# Exploring antibody mutations against a TraR/DksA zinc finger

The target was a TraR/DksA C4-type zinc finger protein from Alphaproteobacteria.

Target sequence: MEPDLKAARRRLEERKSDLENMSALSHEARAPVELDQQSVGRLSRMDALQQQAMAEAQERARKRDLVRIEMAERRLTSGDYGWCIDCGEAIPDKRLEIDPMAEKCVRCASG

Starting antibody Fv, numbered sequentially along each chain: VH: DVQLQESGPGLVKPSQSLSLTCSVTGYSITRRLAWSWIRQFPGNKLEWMGYIDHDGDTYFNPSLKSRFSITRDTSKNQFFLKLNSVTTEDTATYYCTRGMGGPGAMLFWGQGTSVTVSS VL: DIQLTQTTSSLSASLGDRVTISCRASQDIRYFLNWYQQKPDGTVKLLIYYALFLRSGVPSRFTASGSGRDYSLAISNLEQEDIATYFCQQSYGETATFGGGTKLEIK

Predicted starting complex, target first:
Amino acid sequence: MEPDLKAARRRLEERKSDLENMSALSHEARAPVELDQQSVGRLSRMDALQQQAMAEAQERARKRDLVRIEMAERRLTSGDYGWCIDCGEAIPDKRLEIDPMAEKCVRCASG
Amino acid sequence: DVQLQESGPGLVKPSQSLSLTCSVTGYSITRRLAWSWIRQFPGNKLEWMGYIDHDGDTYFNPSLKSRFSITRDTSKNQFFLKLNSVTTEDTATYYCTRGMGGPGAMLFWGQGTSVTVSS
Amino acid sequence: DIQLTQTTSSLSASLGDRVTISCRASQDIRYFLNWYQQKPDGTVKLLIYYALFLRSGVPSRFTASGSGRDYSLAISNLEQEDIATYFCQQSYGETATFGGGTKLEIK
């Protein structure tokens, strides 16, 4: 079955907007942690550094997903969207609804 | 699992045409993504030559456009290159590939076949 | 055409080392860069696609990074099987172009 390309473009744009909004909202959490030893205890300082590290990891994951979106948009333009890059079979609509950036069918993704 | 295998003559005389076959197993060449020819010159330089897509549409490197063509036989699951008016500068190892659309990443490569153009 | 420059044409390292291979594009190619390994017998395999993503079956000691014009492939814990020539390739333009290759030898 051929994919619904209009729905795919909509899902990609929604995902892109969501990722960009989450990146903007997380900016303060990614700011360098300023620690005042007189004002905070050692355990609270470690919690703050841990939260910063988690926020930075989430931002790296979001940036990788934005690259995946650009790859999917290129495939829409070239006519390759919705086809597994490994085996060439159609990617199920259900999979593309959940992950519009999917580039492999379930079989090839599980490896 | 897709497998590609190049075949053809290893020696061609200048001014003649070079013809090579890529035999594909494991997938139909009518499935989406691009089917391409790439060559590697002595000294390791790689040159992308062009592709044929699932619909049979082709696009070639402009440097080769007038001499180069790709055709296919879907019943045999093969695609072919033809390079006219060869010179010694066409001496190379020729690879066929299956990749992402257009000039995208080449996911599967054949073993390569060596072609020498010599008198 | 978009030109790719791999400044280092050959590289010698010891087993267990970490090496980095660089590729610079003549323009911004927005992650449309791929990395290939060519073994001495001529066998070619895709390692990395879209600058960042490891192909299934490629060992995790291969990593990649970069953006814009500058891209890198890193190999950790070098093994004998890593003896190969490594090529970058851009897929941003209408034609593919390749870097000149970096030959890795294990001393």

All structures and binding effects described here were predicted computationally, and none was measured.

## Variant 1: Four mutations across both chains

The heavy-chain mutations were R to F at position 32 and G to R at position 102; the light-chain mutations were Y to F at position 49 and Y to L at position 50. Heavy-chain R32 had contacted target E2, G79 and W83, while G102 had no stable partner. Light-chain Y49 had rested against target I85 and E103, and Y50 against M71.

The variant ranked far worse than the starting design and was dropped. It could not be placed reliably on the target, leaving the cause unresolved.

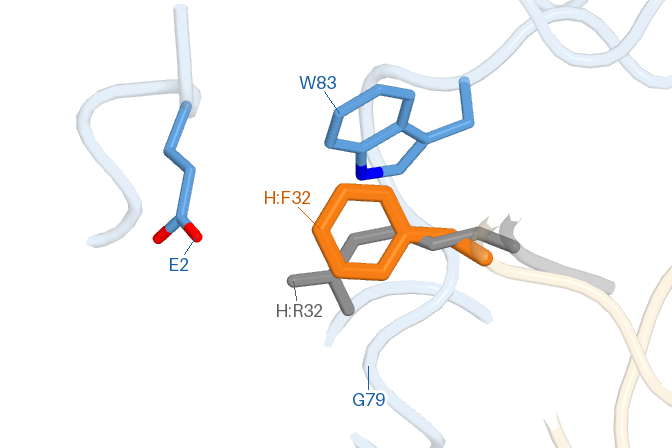
Heavy-chain R to F at position 32, overlaid on the earlier pose, with the old side chain gray, the new orange, and target E2, G79 and W83 blue. The close-ups each come from a single predicted structure, whose polar contacts are dashed; the text goes by what most predictions agree on, which may be fewer bonds.

## Variant 2: Light-chain position 32

The light-chain mutation F to K at position 32 replaced a ring lying against target E70 and R74.

Predicted binding was far weaker, so the starting design stayed. No dependable pose emerged, but lysine's positive charge may have been repelled by target R74.

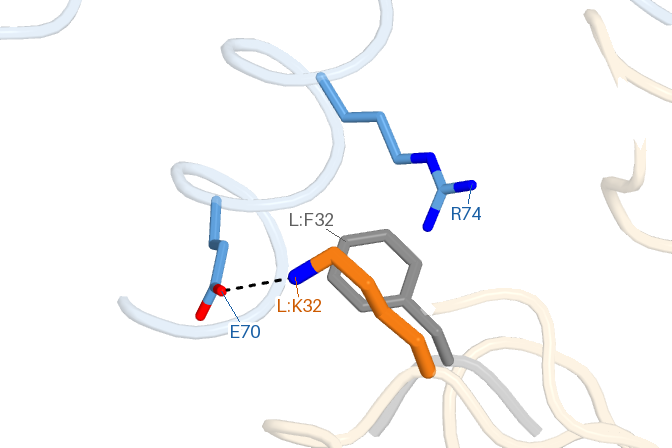
Light-chain F to K at position 32, with target E70 and R74.

## Variant 3: Light-chain position 32

The same ring beside target E70 and R74 was replaced through light-chain F to N at position 32.

This variant outperformed the starting design in silico and became the best design so far. The asparagine fitted against target M71 and R74 and hydrogen-bonded to R74, suggesting that a small, neutral, polar group suited this arginine.

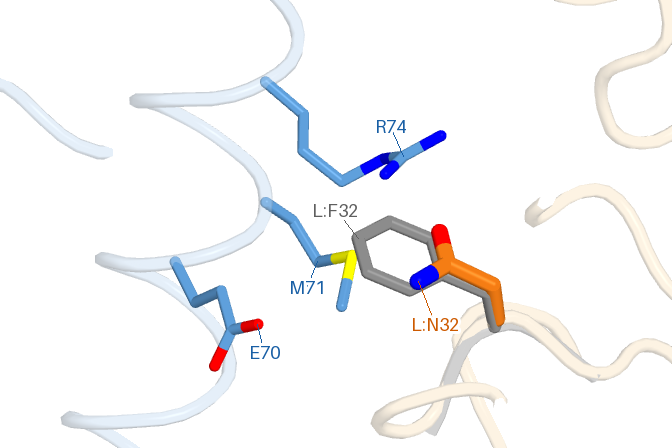
Light-chain F to N at position 32, with target E70, M71 and R74.

## Variant 4: Four aromatic positions

Heavy-chain Y to F at position 27 accompanied light-chain Y to M at position 31, Y to F at position 50 and F to L at position 53. Heavy-chain Y27 had touched target C87. Light-chain Y31 had contacted target V67, Y50 had met M71 and hydrogen-bonded to R75, and F53 had covered R64, V67 and R68.

The combination ranked far worse than variant 3 and was discarded. Light-chain F50 lacked the hydroxyl for bonding to target R75, and light-chain M31 only grazed V67. Heavy-chain M100 also left target I85 for M71. Any of these changes could have contributed.

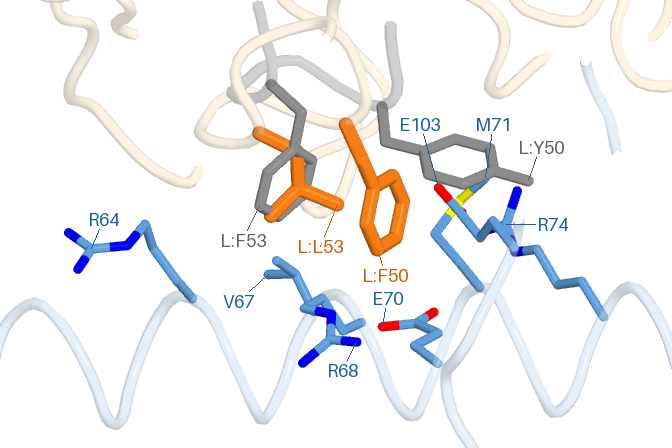
Light-chain F to L at position 53 and Y to F at position 50, with target R64, V67, R68 and M71.

## Variant 5: Heavy-chain position 31

Heavy-chain R to Y at position 31 replaced an arginine that formed a salt bridge with target E89 and hydrogen-bonded to the C87 backbone.

The variant underperformed variant 3 in silico and was set aside. Tyrosine merely brushed target E89; the lost backbone bond or the ring's bulk may have been responsible.

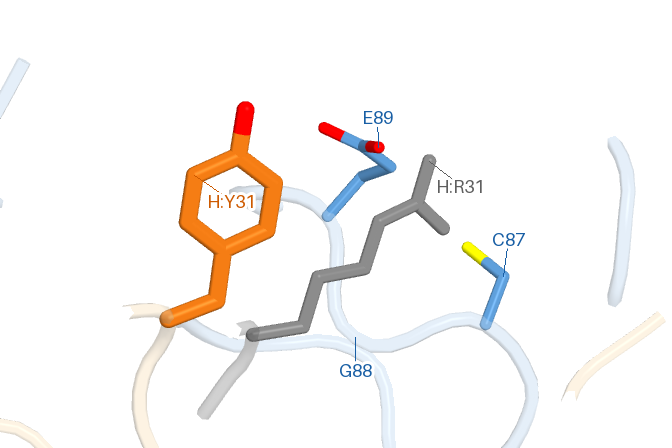
Heavy-chain R to Y at position 31, with target C87, G88 and E89.

## Variant 6: Heavy-chain position 101

Heavy-chain G to L at position 101 added a side chain where glycine had scarcely reached target D80.

This design was predicted to bind more tightly than variant 3 and was carried forward. Leucine settled against target G79 and D80, and its backbone hydrogen-bonded to D80. It probably filled space that glycine had left empty.

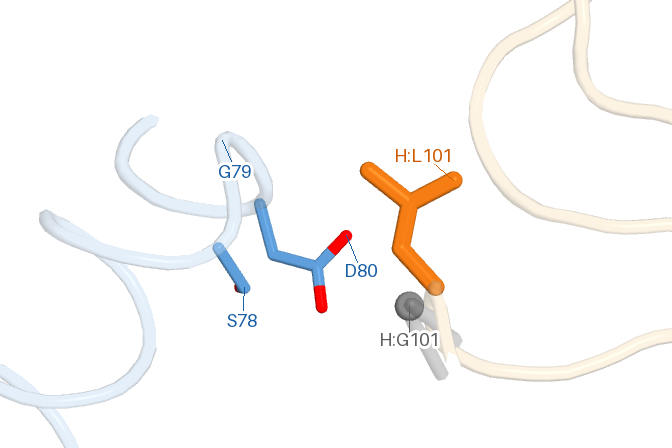
Heavy-chain G to L at position 101, with target S78, G79 and D80.

## Variant 7: Heavy-chain position 101

Heavy-chain L to H at position 101 exchanged the leucine against target G79 and D80 for a polar ring.

It ranked worse than variant 6, so leucine stayed. Histidine kept the backbone bond to target D80 but leaned on S78, while light-chain contacts with target M71 and R74 diminished. The ring apparently fitted less well than a nonpolar branch.

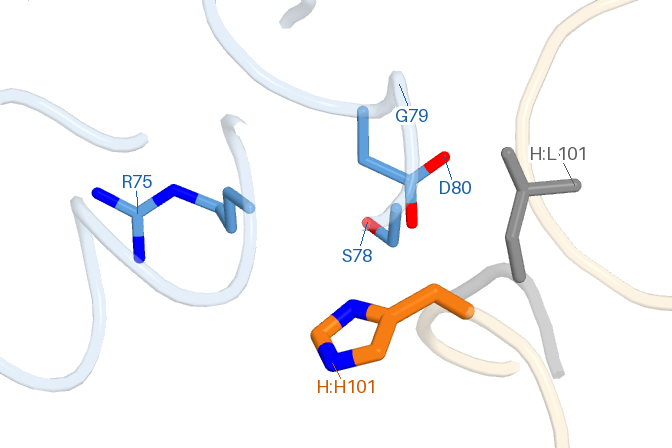
Heavy-chain L to H at position 101, with target S78, G79 and D80.

## Variant 8: Heavy-chain position 100

Heavy-chain M to Q at position 100 altered a side chain resting on target I85.

Predicted binding was weaker than for variant 6, and methionine was retained. Glutamine hardly reached target I85, and heavy-chain L33 lost its packing too. A polar amide was probably a poor partner for hydrophobic isoleucine.

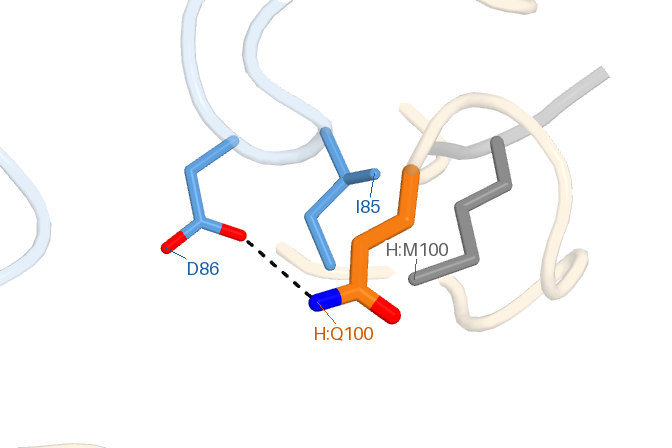
Heavy-chain M to Q at position 100 near target I85 and D86, with the old binder overlaid on the new pose.

## Variant 9: Heavy-chain position 98

Heavy-chain R to N at position 98 shortened a residue that hydrogen-bonded to the backbone of target I85 and D86.

The variant underperformed in silico, leaving variant 6 in place. Asparagine made no lasting target contact, likely because it could not span the gap.

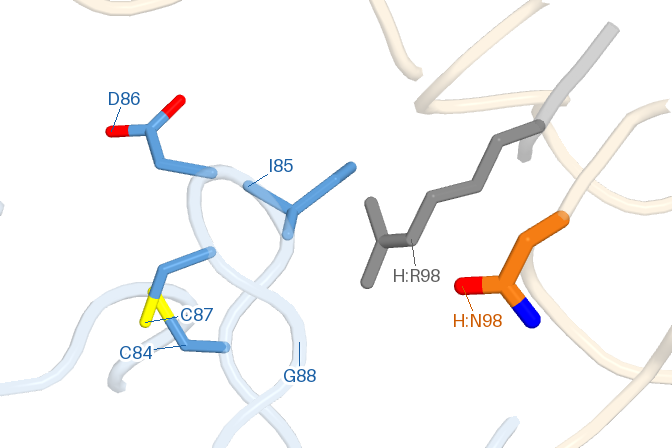
Heavy-chain R to N at position 98, with target I85, D86 and C87.

## Variant 10: Four mutations in two loops

Heavy-chain R to Q at position 32 and L to F at position 33 joined light-chain L to Q at position 52 and R to E at position 55. Heavy-chain R32 had touched target W83, and L33 had touched D80 and I85. Light-chain L52 had contacted target R64 and V67, while R55 had no consistent partner.

The set ranked better than variant 6 and became the best design so far. Heavy-chain Q32 hydrogen-bonded to target D80, W83 and the G79 backbone, while F33 spread across D80, W83, I85 and G88. Light-chain Q52 made only glancing contact, and E55 formed a salt bridge with target K104, though near the like-charged D86. Hydrogen bonding, broader packing and charge pairing may all have helped, but none was isolated.

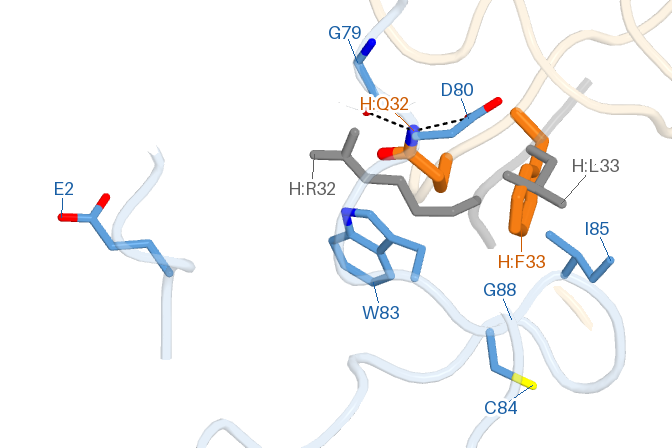
Heavy-chain L to F at position 33 and R to Q at position 32, with target G79, D80, W83 and I85.

## Variant 11: Four reversions

Heavy-chain F to L at position 33 and L to G at position 101 came with light-chain Q to L at position 52 and E to R at position 55. Both heavy-chain residues had packed around target D80. Light-chain Q52 had skimmed target R64 and V67, and E55 had paired with K104.

The variant was predicted to bind far more weakly than variant 10 and was dropped. Packing around target D80 shrank and the K104 salt bridge vanished. Heavy-chain Q32, although unchanged, lost its hydrogen bonds, suggesting that it depended on surrounding residues.

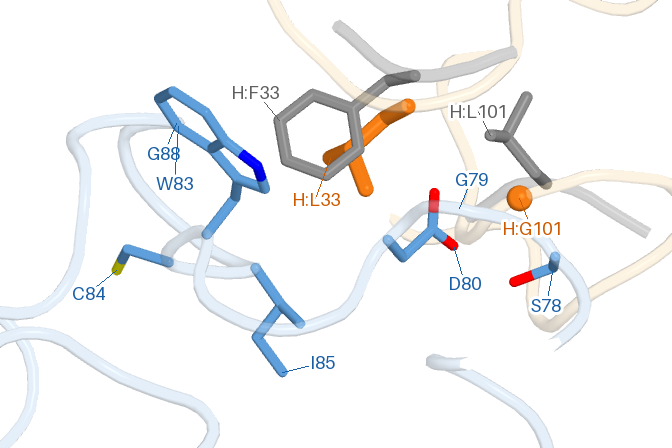
Heavy-chain F to L at position 33 and L to G at position 101, with target G79, D80, W83 and I85.

## Variant 12: Heavy-chain position 31

Heavy-chain R to S at position 31 replaced an arginine that now lay against target W83 and paired with E89.

The ranking was essentially unchanged, and variant 10 stayed. Serine only grazed target W83, so the salt bridge appeared dispensable in this background.

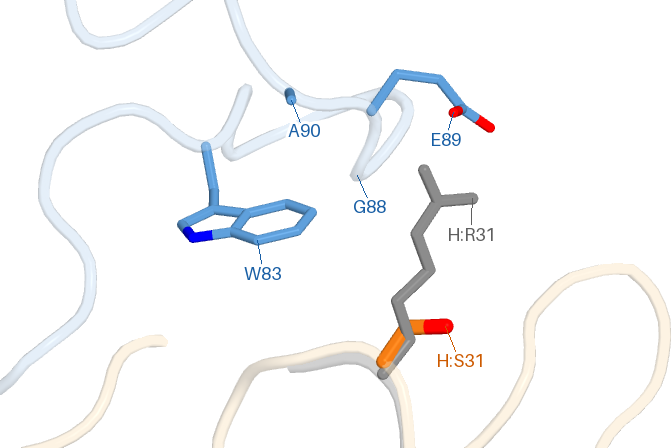
Heavy-chain R to S at position 31, with target W83 and E89.

## Variant 13: Heavy-chain position 33

Heavy-chain F to Y at position 33 added a hydroxyl to the ring covering target D80, W83, I85 and G88.

It ranked far worse than variant 10 and was rejected. No trustworthy pose showed why, although the hydroxyl may have lacked room or a hydrogen-bond partner.

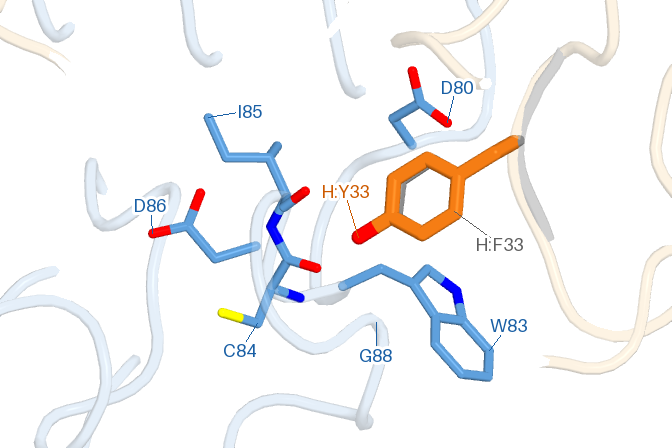
Heavy-chain F to Y at position 33, overlaid on the earlier pose with target D80, W83, I85 and G88.

## Variant 14: Four mutations across both chains

Heavy-chain Y to E at position 27 and Q to L at position 32 accompanied light-chain N to R at position 32 and F to I at position 53. Heavy-chain Y27 had hydrogen-bonded to target G88, and Q32 to G79, D80 and W83. Light-chain N32 had contacted target M71 and R74, and F53 had touched R64 and R68.

Predicted binding was far weaker, so variant 10 remained. The pose was uncertain; plausible causes included removing hydrogen-bonding groups and placing positive charge beside target R74.

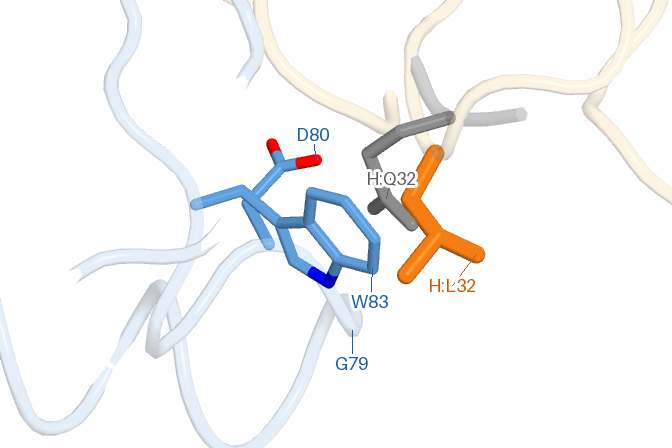
Heavy-chain Q to L at position 32, overlaid on the earlier pose with target G79, D80 and W83.

## Variant 15: Mutations in four loops

Heavy-chain Q to N at position 32 and F to S at position 108 joined light-chain Y to A at position 50 and S to T at position 91. Heavy-chain Q32 had bonded to target G79, D80 and W83, and F108 had touched D86. Light-chain Y50 had contacted target M71 and R75, and the S91 backbone had bonded to R74.

The variant underperformed variant 10 in silico and was not kept. Heavy-chain N32 and light-chain A50 retained packing but no hydrogen bonds, heavy-chain S108 lost contact, and light-chain T91 preserved the backbone bond. The shortened side chains probably lacked reach, though their effects could not be separated.

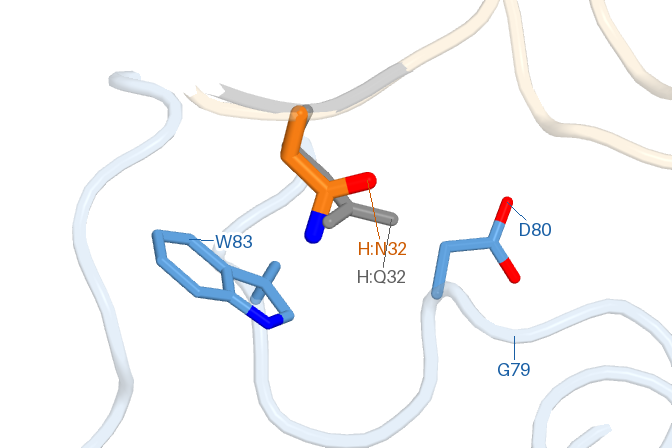
Heavy-chain Q to N at position 32, with target G79, D80 and W83.

## What the predictions favored

Variant 10 was the best overall, ranking far better than the start, with a confidently predicted interface. It carried the new residues heavy-chain Q32, F33 and L101 and light-chain N32, Q52 and E55.

Final sequence: VH: DVQLQESGPGLVKPSQSLSLTCSVTGYSITRQFAWSWIRQFPGNKLEWMGYIDHDGDTYFNPSLKSRFSITRDTSKNQFFLKLNSVTTEDTATYYCTRGMLGPGAMLFWGQGTSVTVSS VL: DIQLTQTTSSLSASLGDRVTISCRASQDIRYNLNWYQQKPDGTVKLLIYYAQFLESGVPSRFTASGSGRDYSLAISNLEQEDIATYFCQQSYGETATFGGGTKLEIK

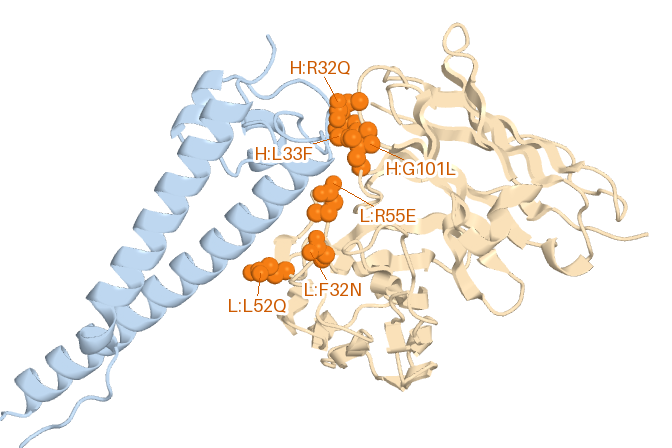
The final complex, with the target pale blue, the binder pale orange and side chains differing from the start as orange spheres.

Along target S78 to G88, the predictions favored hydrophobic heavy-chain packing: phenylalanine at position 33, methionine at 100 and leucine at 101. They also favored long hydrogen-bonding side chains, namely arginine at 98 and probably glutamine at 32, which was only tested alongside other mutations. Heavy-chain position 31 tolerated serine.

Beside target R74, they favored a small neutral amide at light-chain position 32. Grouped mutations more tentatively supported light-chain Y50 near target R75 and light-chain E55 near target K104.

The predictions disfavored positive charge at light-chain position 32. Among heavy-chain choices, they argued against tyrosine at 31 or 33, a shorter side chain at 98, and polar replacements at 100 or 101.